# Helical recognition of a ubiquitin-like domain

The surface that this minibinder covers on its target, a ubiquitin-like domain-containing protein, is a stretch of beta sheet bordered by loops, including a turn with two consecutive glycines. Helices 3 and 4 of the binder lie across it.

Target sequence: MFEEDEFDEDLEDVAEKTPSISAKTPIPPPVVKGKKINLFFMSTIGPGEKKEKLGINTGNRVGDIKTTVGNLFGLNSPDFHLSYGGVTMDEANPLQDYDVGDGDTVLLIPASTAG

Starting binder: SLPEIYRRMALEIIDDLLRKNPSLRRNFARLRRMIARGASAAVLQAELHRAYMYLKRRLTPEEREDVYRFMYRLLTVLEASEQ

The predicted pose of the binder on its target:
């Protein structure tokens, strides 16, 4: 019986505290406060080494950043990971979870395809 | 633990960095030992992160570019090793 009382600020079937979500529409992802920084994105996927500078809000989800970066580099999101300091960033998390600072470099690492 | 072929590739990759950048040998000594012992990709990534976060404000521009290329090569090998 203890299980449901915990989890449950986020897994919510139990949405007992759902203020003002419109009952019939999909829930938009939560907006996380962040700050504007400039990041360099670097890849050697494809021809030559590419490095691009992009203004990013650190409250953005990594997955949304990945889509934008993919369009900039001509890559599909599933084909690469974003890595900061050797750590693959989880697409569901906001960028600010990774202690990224202004002027830092994020690497686009090729994702191994499942065969 | 890291499969032998990938361990050997990773070891060559870090040795290329350290040959060109002898000043970084101490900063990456633990990572190199962990690679040589075949530590898992996850463990190697954690140590790479620790070393990089210490170094990121302490590198010359040339060292920084070499470290980024090294990280790219190493992480590509580690990604392949997990598939």
């Amino acid at each position: 019986m203890f299980e449901e009382d915990e989890f449950d600020e986020d897994l919510e079937d139990v949405a007992e505290k759902t203020p003002s979500i419109s009952a019939k529409t999909p829930i938009p992802p939560p907006v996380v406060k962040g700050k504007k920084i400039n990041l360099f994105f670097m890849s050697t996927i494809g021809p030559g080494e590419k490095k691009e500078k992009l203004g990013i809000n650190t409250g953005n989800r990594v997955g949304d950043i990945k889509t934008t970066v993919g369009n900039l580099f001509g890559l599909n999101s599933p084909d690469f990971h974003l890595s900061y300091g050797g750590v693959t960033m989880d697409e569901a998390n906001p960028l600010q979870d990774y202690d990224v600072g202004d002027g830092d470099t994020v690497l686009l690492i090729p994702a191994s395809t499942a065969g | 633990s890291l499969p032998e072929i990938y361990r050997r590739m990773a070891l060559e990759i870090i040795d290329d960095l350290l040959r060109k950048n002898p000043s970084l040998r101490r900063n990456f000594a633990r990572l190199r030992r962990m690679i040589a012992r075949g530590a898992s990709a996850a463990v190697l990534q954690a140590e790479l992160h620790r070393a990089y976060m210490y170094l990121k404000r302490r590198l010359t521009p040339e060292e920084r570019e070499d470290v980024y290329r090294f990280m790219y090569r190493l992480l590509t090998v580690l990604e392949a090793s997990e598939q």

All structures here are computed, and every statement about binding is a prediction drawn from a modelled interface, not a measurement. Each step makes two substitutions in the baseline, the best design up to that point. Substituted residues always belong to the binder, and the partners they contact belong to the target.

## Helix 4 and the target's loops

Step 1 changes Tyr72 to Arg and Gln83 to Arg, and predicted binding worsens. On helix 4, Tyr72 rests against the target's Ser43, Thr44, Ile109 and Pro110 and hydrogen-bonds to Thr44 and the Ile45 backbone. Arginine keeps a hold on Thr44 and pairs with Glu49, but gives up the nonpolar partners, a loss the salt bridge may not repay. In the terminal loop, Arg83 leans on Ser112, which glutamine only grazes.

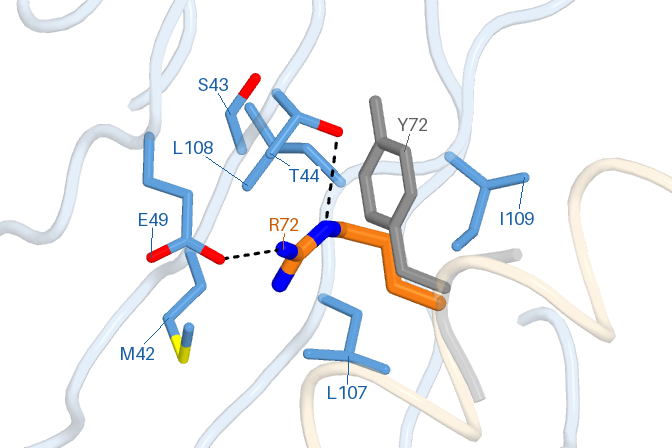
Tyr72 to Arg near the target's Thr44, Glu49 and Ile109, with the old side chain gray, the new one orange and target residues blue. The close-ups each come from a single predicted structure, whose polar contacts are dashed; the text counts only contacts that most of the models share.

With His49 to Leu and Leu75 to His in place, step 2 is predicted to engage the target far worse than the baseline does. His49, on helix 3, hydrogen-bonds to the Gly85 backbone and lies against Gly85 and Val87, while Leu75, on helix 4, covers Gly86 and Ile109. The variant has no reliably modelled placement. Losing a side-chain hydrogen bond or bringing a polar ring against Ile109 could each be responsible.

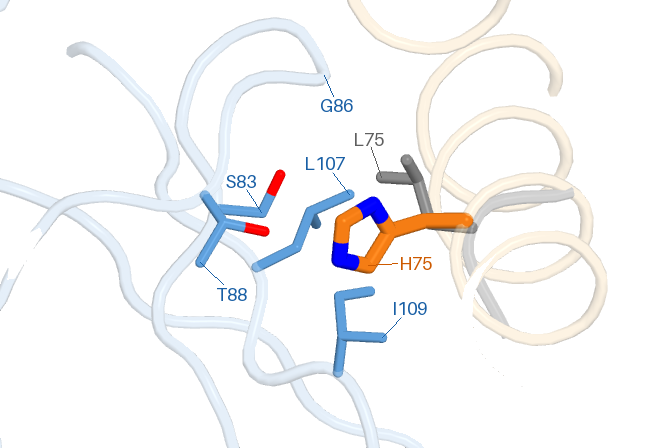
Leu75 to His, laid onto the earlier design's pose, beside the target's Gly86, Leu107 and Ile109.

The step 3 variant, Arg69 to Ser with Tyr72 to Glu, is seemingly a weaker binder when modelled with the target. Serine gives up the salt bridge from helix 4 to Glu49 and finds no lasting partner. Glu72 still hydrogen-bonds to Thr44 and touches Ile109, but covers less than the ring. Trading a positive charge for a negative one probably also suits this acidic neighborhood poorly.

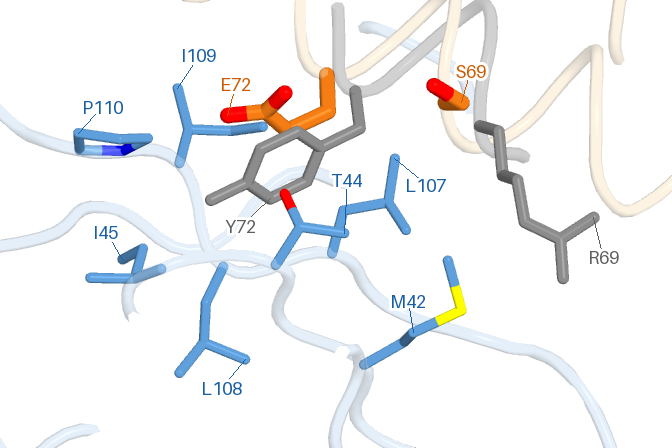
Tyr72 to Glu and Arg69 to Ser, with the target's Thr44, Ile45, Ile109 and Pro110.

## The Met42 strand and the glycine turn

Step 4 takes Leu17 to Phe and Glu65 to Met, and its predicted affinity improves on the baseline. Glu65, on helix 4, forms a salt bridge with Lys51 but sits close to the like charge of Glu49. Methionine drops both interactions and settles against the target's Met42, plausibly a more comfortable pairing. Position 17, on helix 1, has no steady target contact in either form, though an indirect contribution remains possible. Both substitutions are carried forward.

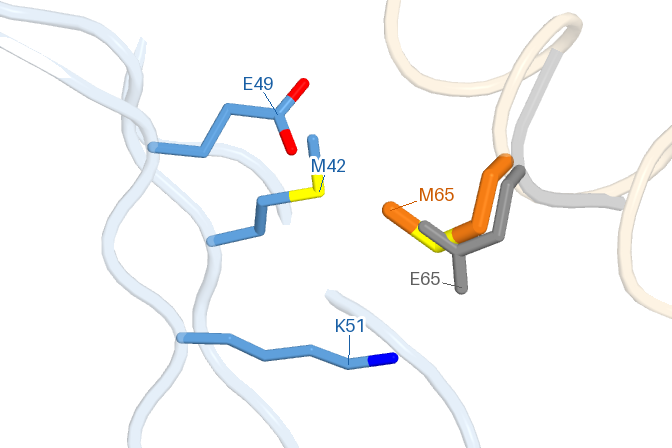
Glu65 to Met beside the target's Met42, Glu49 and Lys51.

In step 5, the substitutions are Tyr52 to Asn and Tyr68 to Met, and predicted binding worsens sharply. Tyr52, on helix 3, lies over Gly85, and Tyr68, on helix 4, spans Met42 and Thr105 while hydrogen-bonding to the latter. No dependable complex emerges without the two rings. Glycine leaves its backbone exposed to a flat side chain, and asparagine may be too small to cover it.

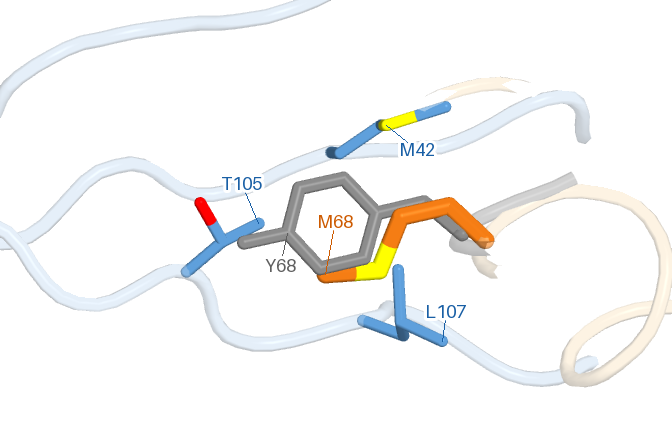
Tyr68 to Met with the target's Met42, Thr105 and Leu107.

With Met53 to Phe and Met71 to Ser, step 6 is expected to hold the target much less well than the baseline. The methionines approach the turn from different helices, Met53 on Tyr84 and Met71 on Gly85. The variant's position is uncertain, so its contacts cannot be read. A rigid ring may fit poorly at 53, or serine may leave a gap at 71.

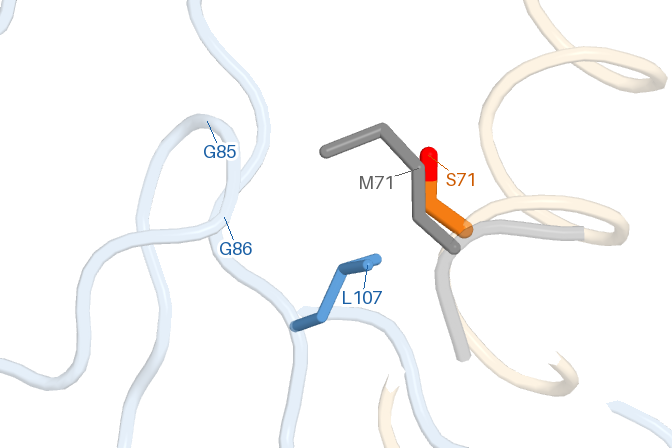
Met71 to Ser near the target's Gly85, Gly86 and Leu107.

Modelled with the target, the step 7 variant, Met53 to Gln and Tyr72 to Lys, appears a far weaker binder. It too lacks a trustworthy pose. Glutamine makes the neighbor of the target's Tyr84 polar, and lysine removes the ring that meets Thr44, Ile45, Ile109 and Pro110. As with arginine and glutamate, a charged chain seems a poor replacement at 72, although each comes with a second substitution.

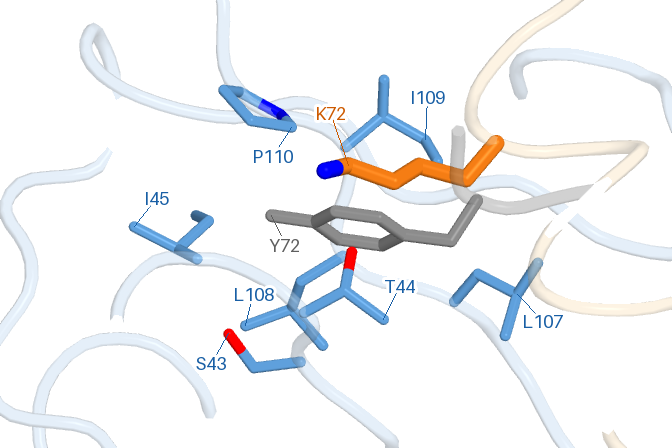
Tyr72 to Lys among the target's Thr44, Ile45, Ile109 and Pro110.

## The His81–Ser112 edge and the adjoining sheet

For Arg69 to Tyr and Glu79 to Thr, in step 8, computed affinity falls far below the baseline. Tyr69 trades the Glu49 salt bridge for contact with Thr44. Glu79, on helix 4, hydrogen-bonds to His81 and the Ser112 backbone and rests on Ala111, whereas the shorter threonine only brushes His81, Ile109 and Pro110. The binder's Tyr72 also loses Ile109, suggesting a disturbance beyond the substituted positions.

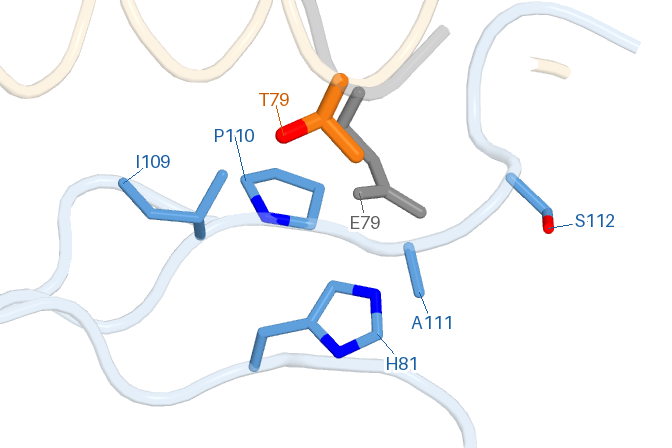
Glu79 to Thr with the target's His81, Ala111 and Ser112.

Step 9 changes Tyr52 to Leu and Gln83 to Tyr, and predicted binding drops steeply. In the baseline these residues lie against Gly85 and Ser112 respectively, but the variant cannot be placed with confidence. Leucine is nonpolar yet, like asparagine, lacks the broad face that may suit Gly85. A bulky ring at 83 could also be at fault.

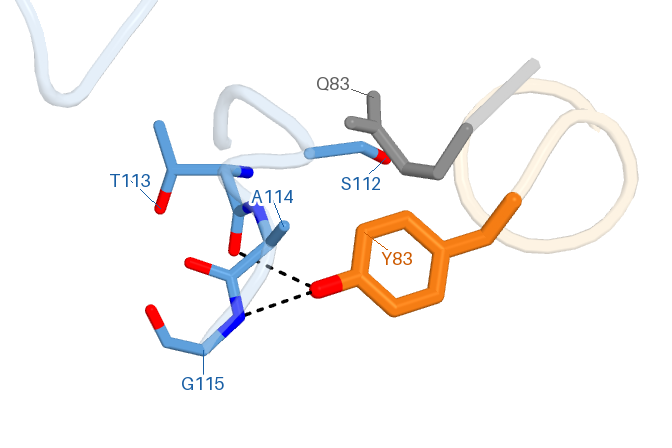
Gln83 to Tyr beside the target's Ser112, Thr113 and Ala114.

With His49 to Tyr and Glu79 to Asn in place, step 10 engages the target far worse than the baseline, by prediction. Tyr49 still covers Gly85 and Val87, but its hydrogen bond to Gly85 now comes from the main chain. Asn79 keeps only a main-chain bond to Ser112, losing His81 and Ala111. Both positions thus surrender side-chain hydrogen bonds, a likely source of the decline.

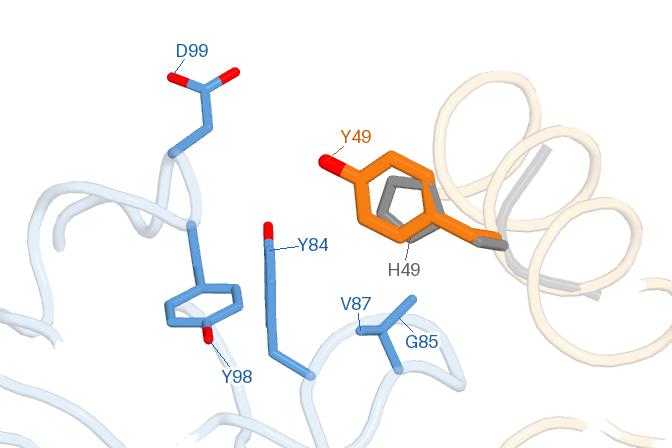
His49 to Tyr near the target's Tyr84, Gly85 and Val87.

The step 11 variant, Met65 to Glu with Tyr72 to Phe, binds about as well as the baseline in the model. Glu65 leaves Met42 and returns to its place between Lys51 and Glu49. Phe72 cannot make the tyrosine's hydrogen bonds, yet retains Thr44, Ile45, Ile109 and Pro110 and adds Leu108. The ring may therefore matter more than the hydroxyl, though the two substitutions could offset each other. The baseline keeps Met65 and Tyr72.

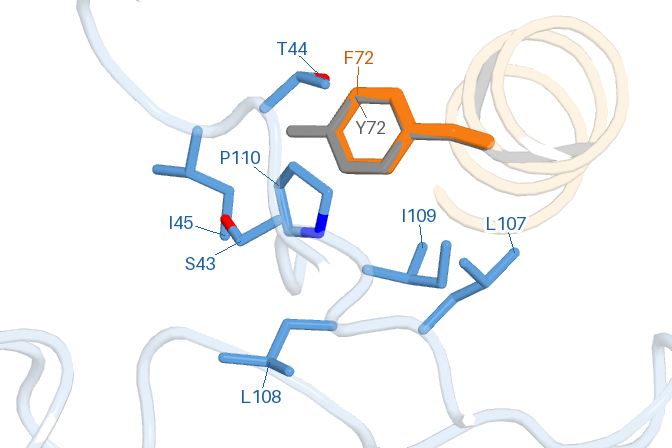
Tyr72 to Phe among the target's Thr44, Leu108, Ile109 and Pro110.

Step 12 pairs Lys56 to Leu with Leu75 to Ile, and predicted affinity shows a large decline. Lys56, on helix 3, hydrogen-bonds to Tyr84 and forms a salt bridge with Asp104; leucine can do neither and hardly reaches them. Ile75 still meets Gly86 and Ile109, but the binder's Glu79 slips off Ala111. The lost charge pair is the most visible cost, though not necessarily the only one.

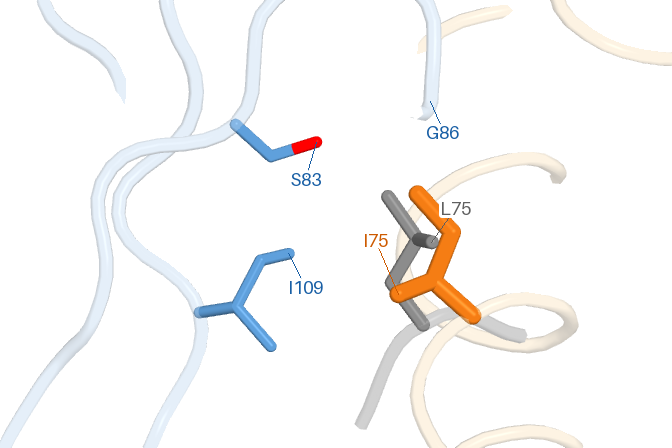
Leu75 to Ile with the target's Ser83, Gly86 and Ile109.

In step 13, Met65 to Phe accompanies Leu75 to Ile, and predicted binding worsens greatly. Phe65 keeps Met42 and also presses against the charged Glu49. Ile75 now touches only Gly86, and the binder's Glu79 again leaves Ala111, this time bonding to Thr88. The recurrence suggests that isoleucine, which branches close to the backbone, alters how helix 4 sits, although neither step tests it alone.

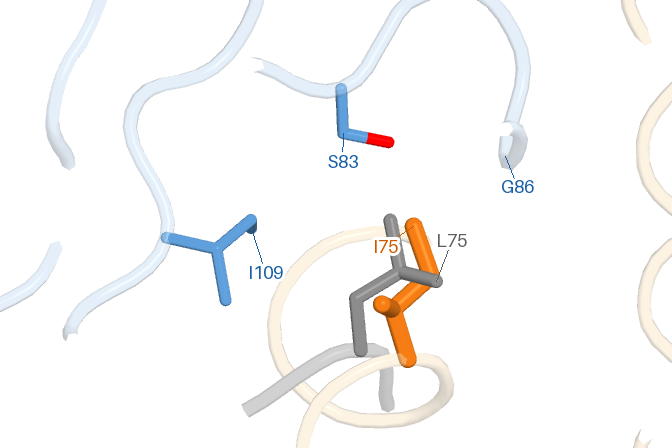
Leu75 to Ile, in the variant with Phe65, near the target's Gly86 and Ile109.

## The helical body and the rim of the interface

With Ile13 to Ala and Val77 to Ala, step 14 is predicted to engage the target better than the baseline. Neither position, on helices 1 and 4 respectively, has a steady target contact before or after. The binder's Met71 does gain Leu107. Alanine favors helices and its small size may let them settle differently, but the contacts offer no direct explanation. Both alanines join the baseline.

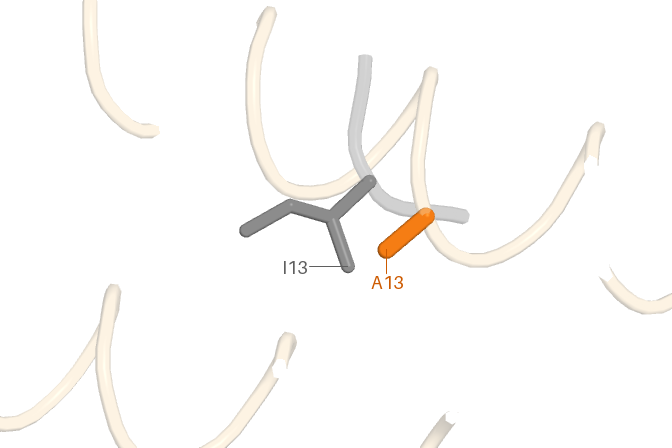
Ile13 to Ala, with no target residue close enough to be drawn.

The step 15 variant, Glu79 to Asp with Gln83 to Glu, looks a weaker binder in the modelled complex. Aspartate preserves hydrogen bonds to His81 and the Ser112 backbone, but loses the packing on Ala111 and Ser112 and another bond to Ser112. Glu83 rests on Ser112 as glutamine does, and the binder's Tyr72 gains contact with Ile45. Together with threonine and asparagine, aspartate suggests that position 79 needs glutamate's reach.

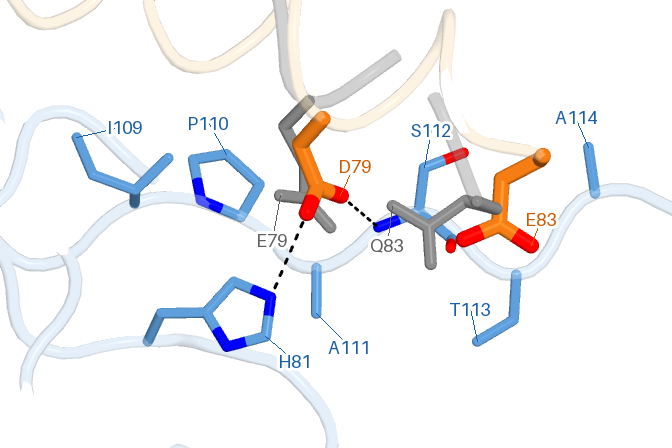
Glu79 to Asp and Gln83 to Glu beside the target's His81, Ala111 and Ser112.

For step 16, His49 to Tyr with Met65 to Trp, the computed affinity lies well below the baseline. Tyr49 adds Tyr84 to its partners but again bonds to Gly85 only through the main chain. Trp65 spreads over Met42 and Lys51, and the binder's Gln45 gains a hydrogen bond to the Gly86 backbone. The added contacts evidently do not compensate, perhaps because histidine's side-chain bond is missing or the larger rings fit awkwardly.

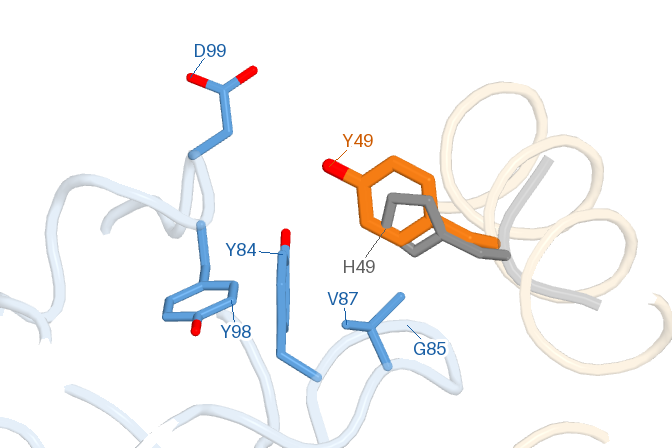
His49 to Tyr, in the variant with Trp65, near the target's Tyr84, Gly85 and Val87.

Step 17 changes Leu59 to Ile and Val67 to Met, and predicted binding improves. Position 59, in the loop before helix 4, and position 67, within that helix, have no steady target partner in either form. Elsewhere, the binder's Gln45 gains a hydrogen bond to the Gly86 backbone, and its Tyr68 loses one to Thr105. That exchange does not clearly explain the gain, which may arise from repacking within the binder. Both substitutions are kept.

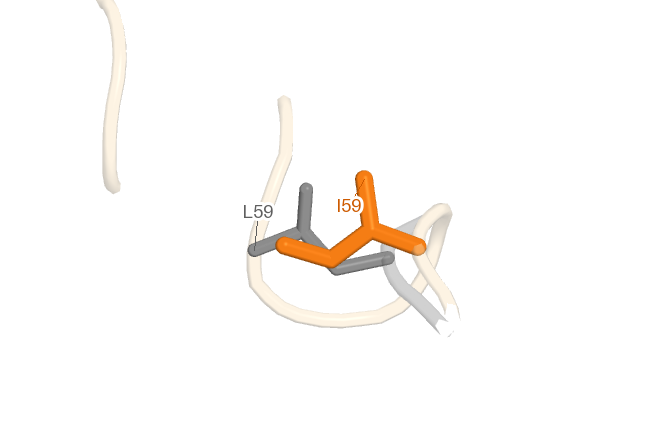
Leu59 to Ile, with no target residue near enough to be shown.

With Leu48 to Gln and Arg69 to Tyr in place, step 18 is expected to engage the target much worse than the baseline. On helix 3, Gln48 keeps leucine's contact with Gly86 and adds a backbone hydrogen bond there, but Tyr69 abandons Glu49 without finding a steady partner. The binder's Gln45 shifts from Gly86 to Thr88 and its Met71 gains Gly86, while His49 loses packing on Gly85 and Tyr72 its bond to Ile45. The missing salt bridge, common to every replacement of Arg69, probably contributes.

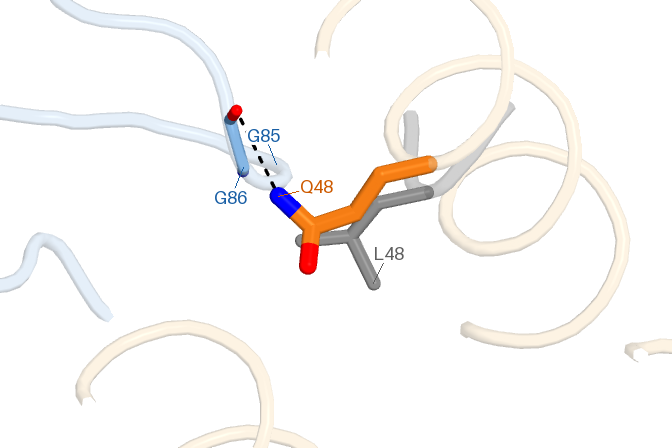
Leu48 to Gln beside the target's Gly85 and Gly86.

## The interface as a whole

The best design comes from step 17 and carries Ala13, Phe17, Ile59, Met65, Met67 and Ala77. Its interface is modelled confidently, and it is predicted to bind far better than the starting design.

Final binder: SLPEIYRRMALEAIDDFLRKNPSLRRNFARLRRMIARGASAAVLQAELHRAYMYLKRRITPEERMDMYRFMYRLLTALEASEQ

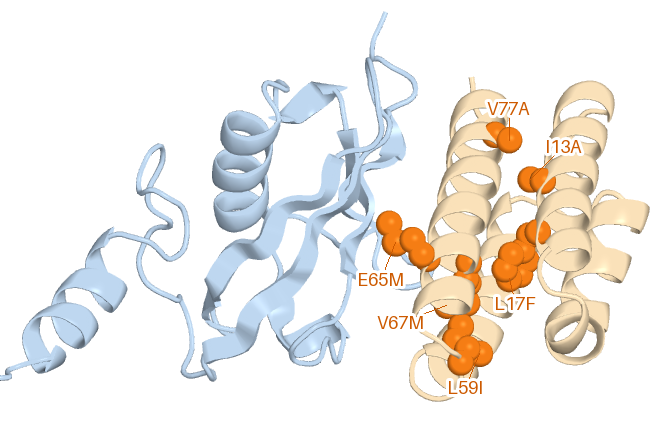
The whole final complex, with the target pale blue, the binder pale orange and side chains that differ from the start as orange spheres.

Because the substitutions come in pairs, preferences at single positions are inferences. The predictions favor close cover of the target's Tyr84–Gly86 turn by the binder's Leu48, Tyr52, Met53, Met71 and Leu75, with His49 bonding to its backbone. On the sheet, they favor an aromatic ring at 72 against Ile109 and Pro110, with Tyr68 and a flexible Met65 on Met42. Around the rim, they favor long charged side chains: Lys56 toward Asp104, Arg69 toward Glu49, and Glu79 toward His81 and Ser112.

The predictions disfavor a charge at 72, a shorter residue at 79, loss of the ring at 52 or of the charge at 56 or 69, isoleucine or histidine at 75, and large rings at 49 or 65. Of the six retained substitutions, only Met65 steadily touches the target, so the predictions favor preserving the main contacts while adjusting the helical body behind them.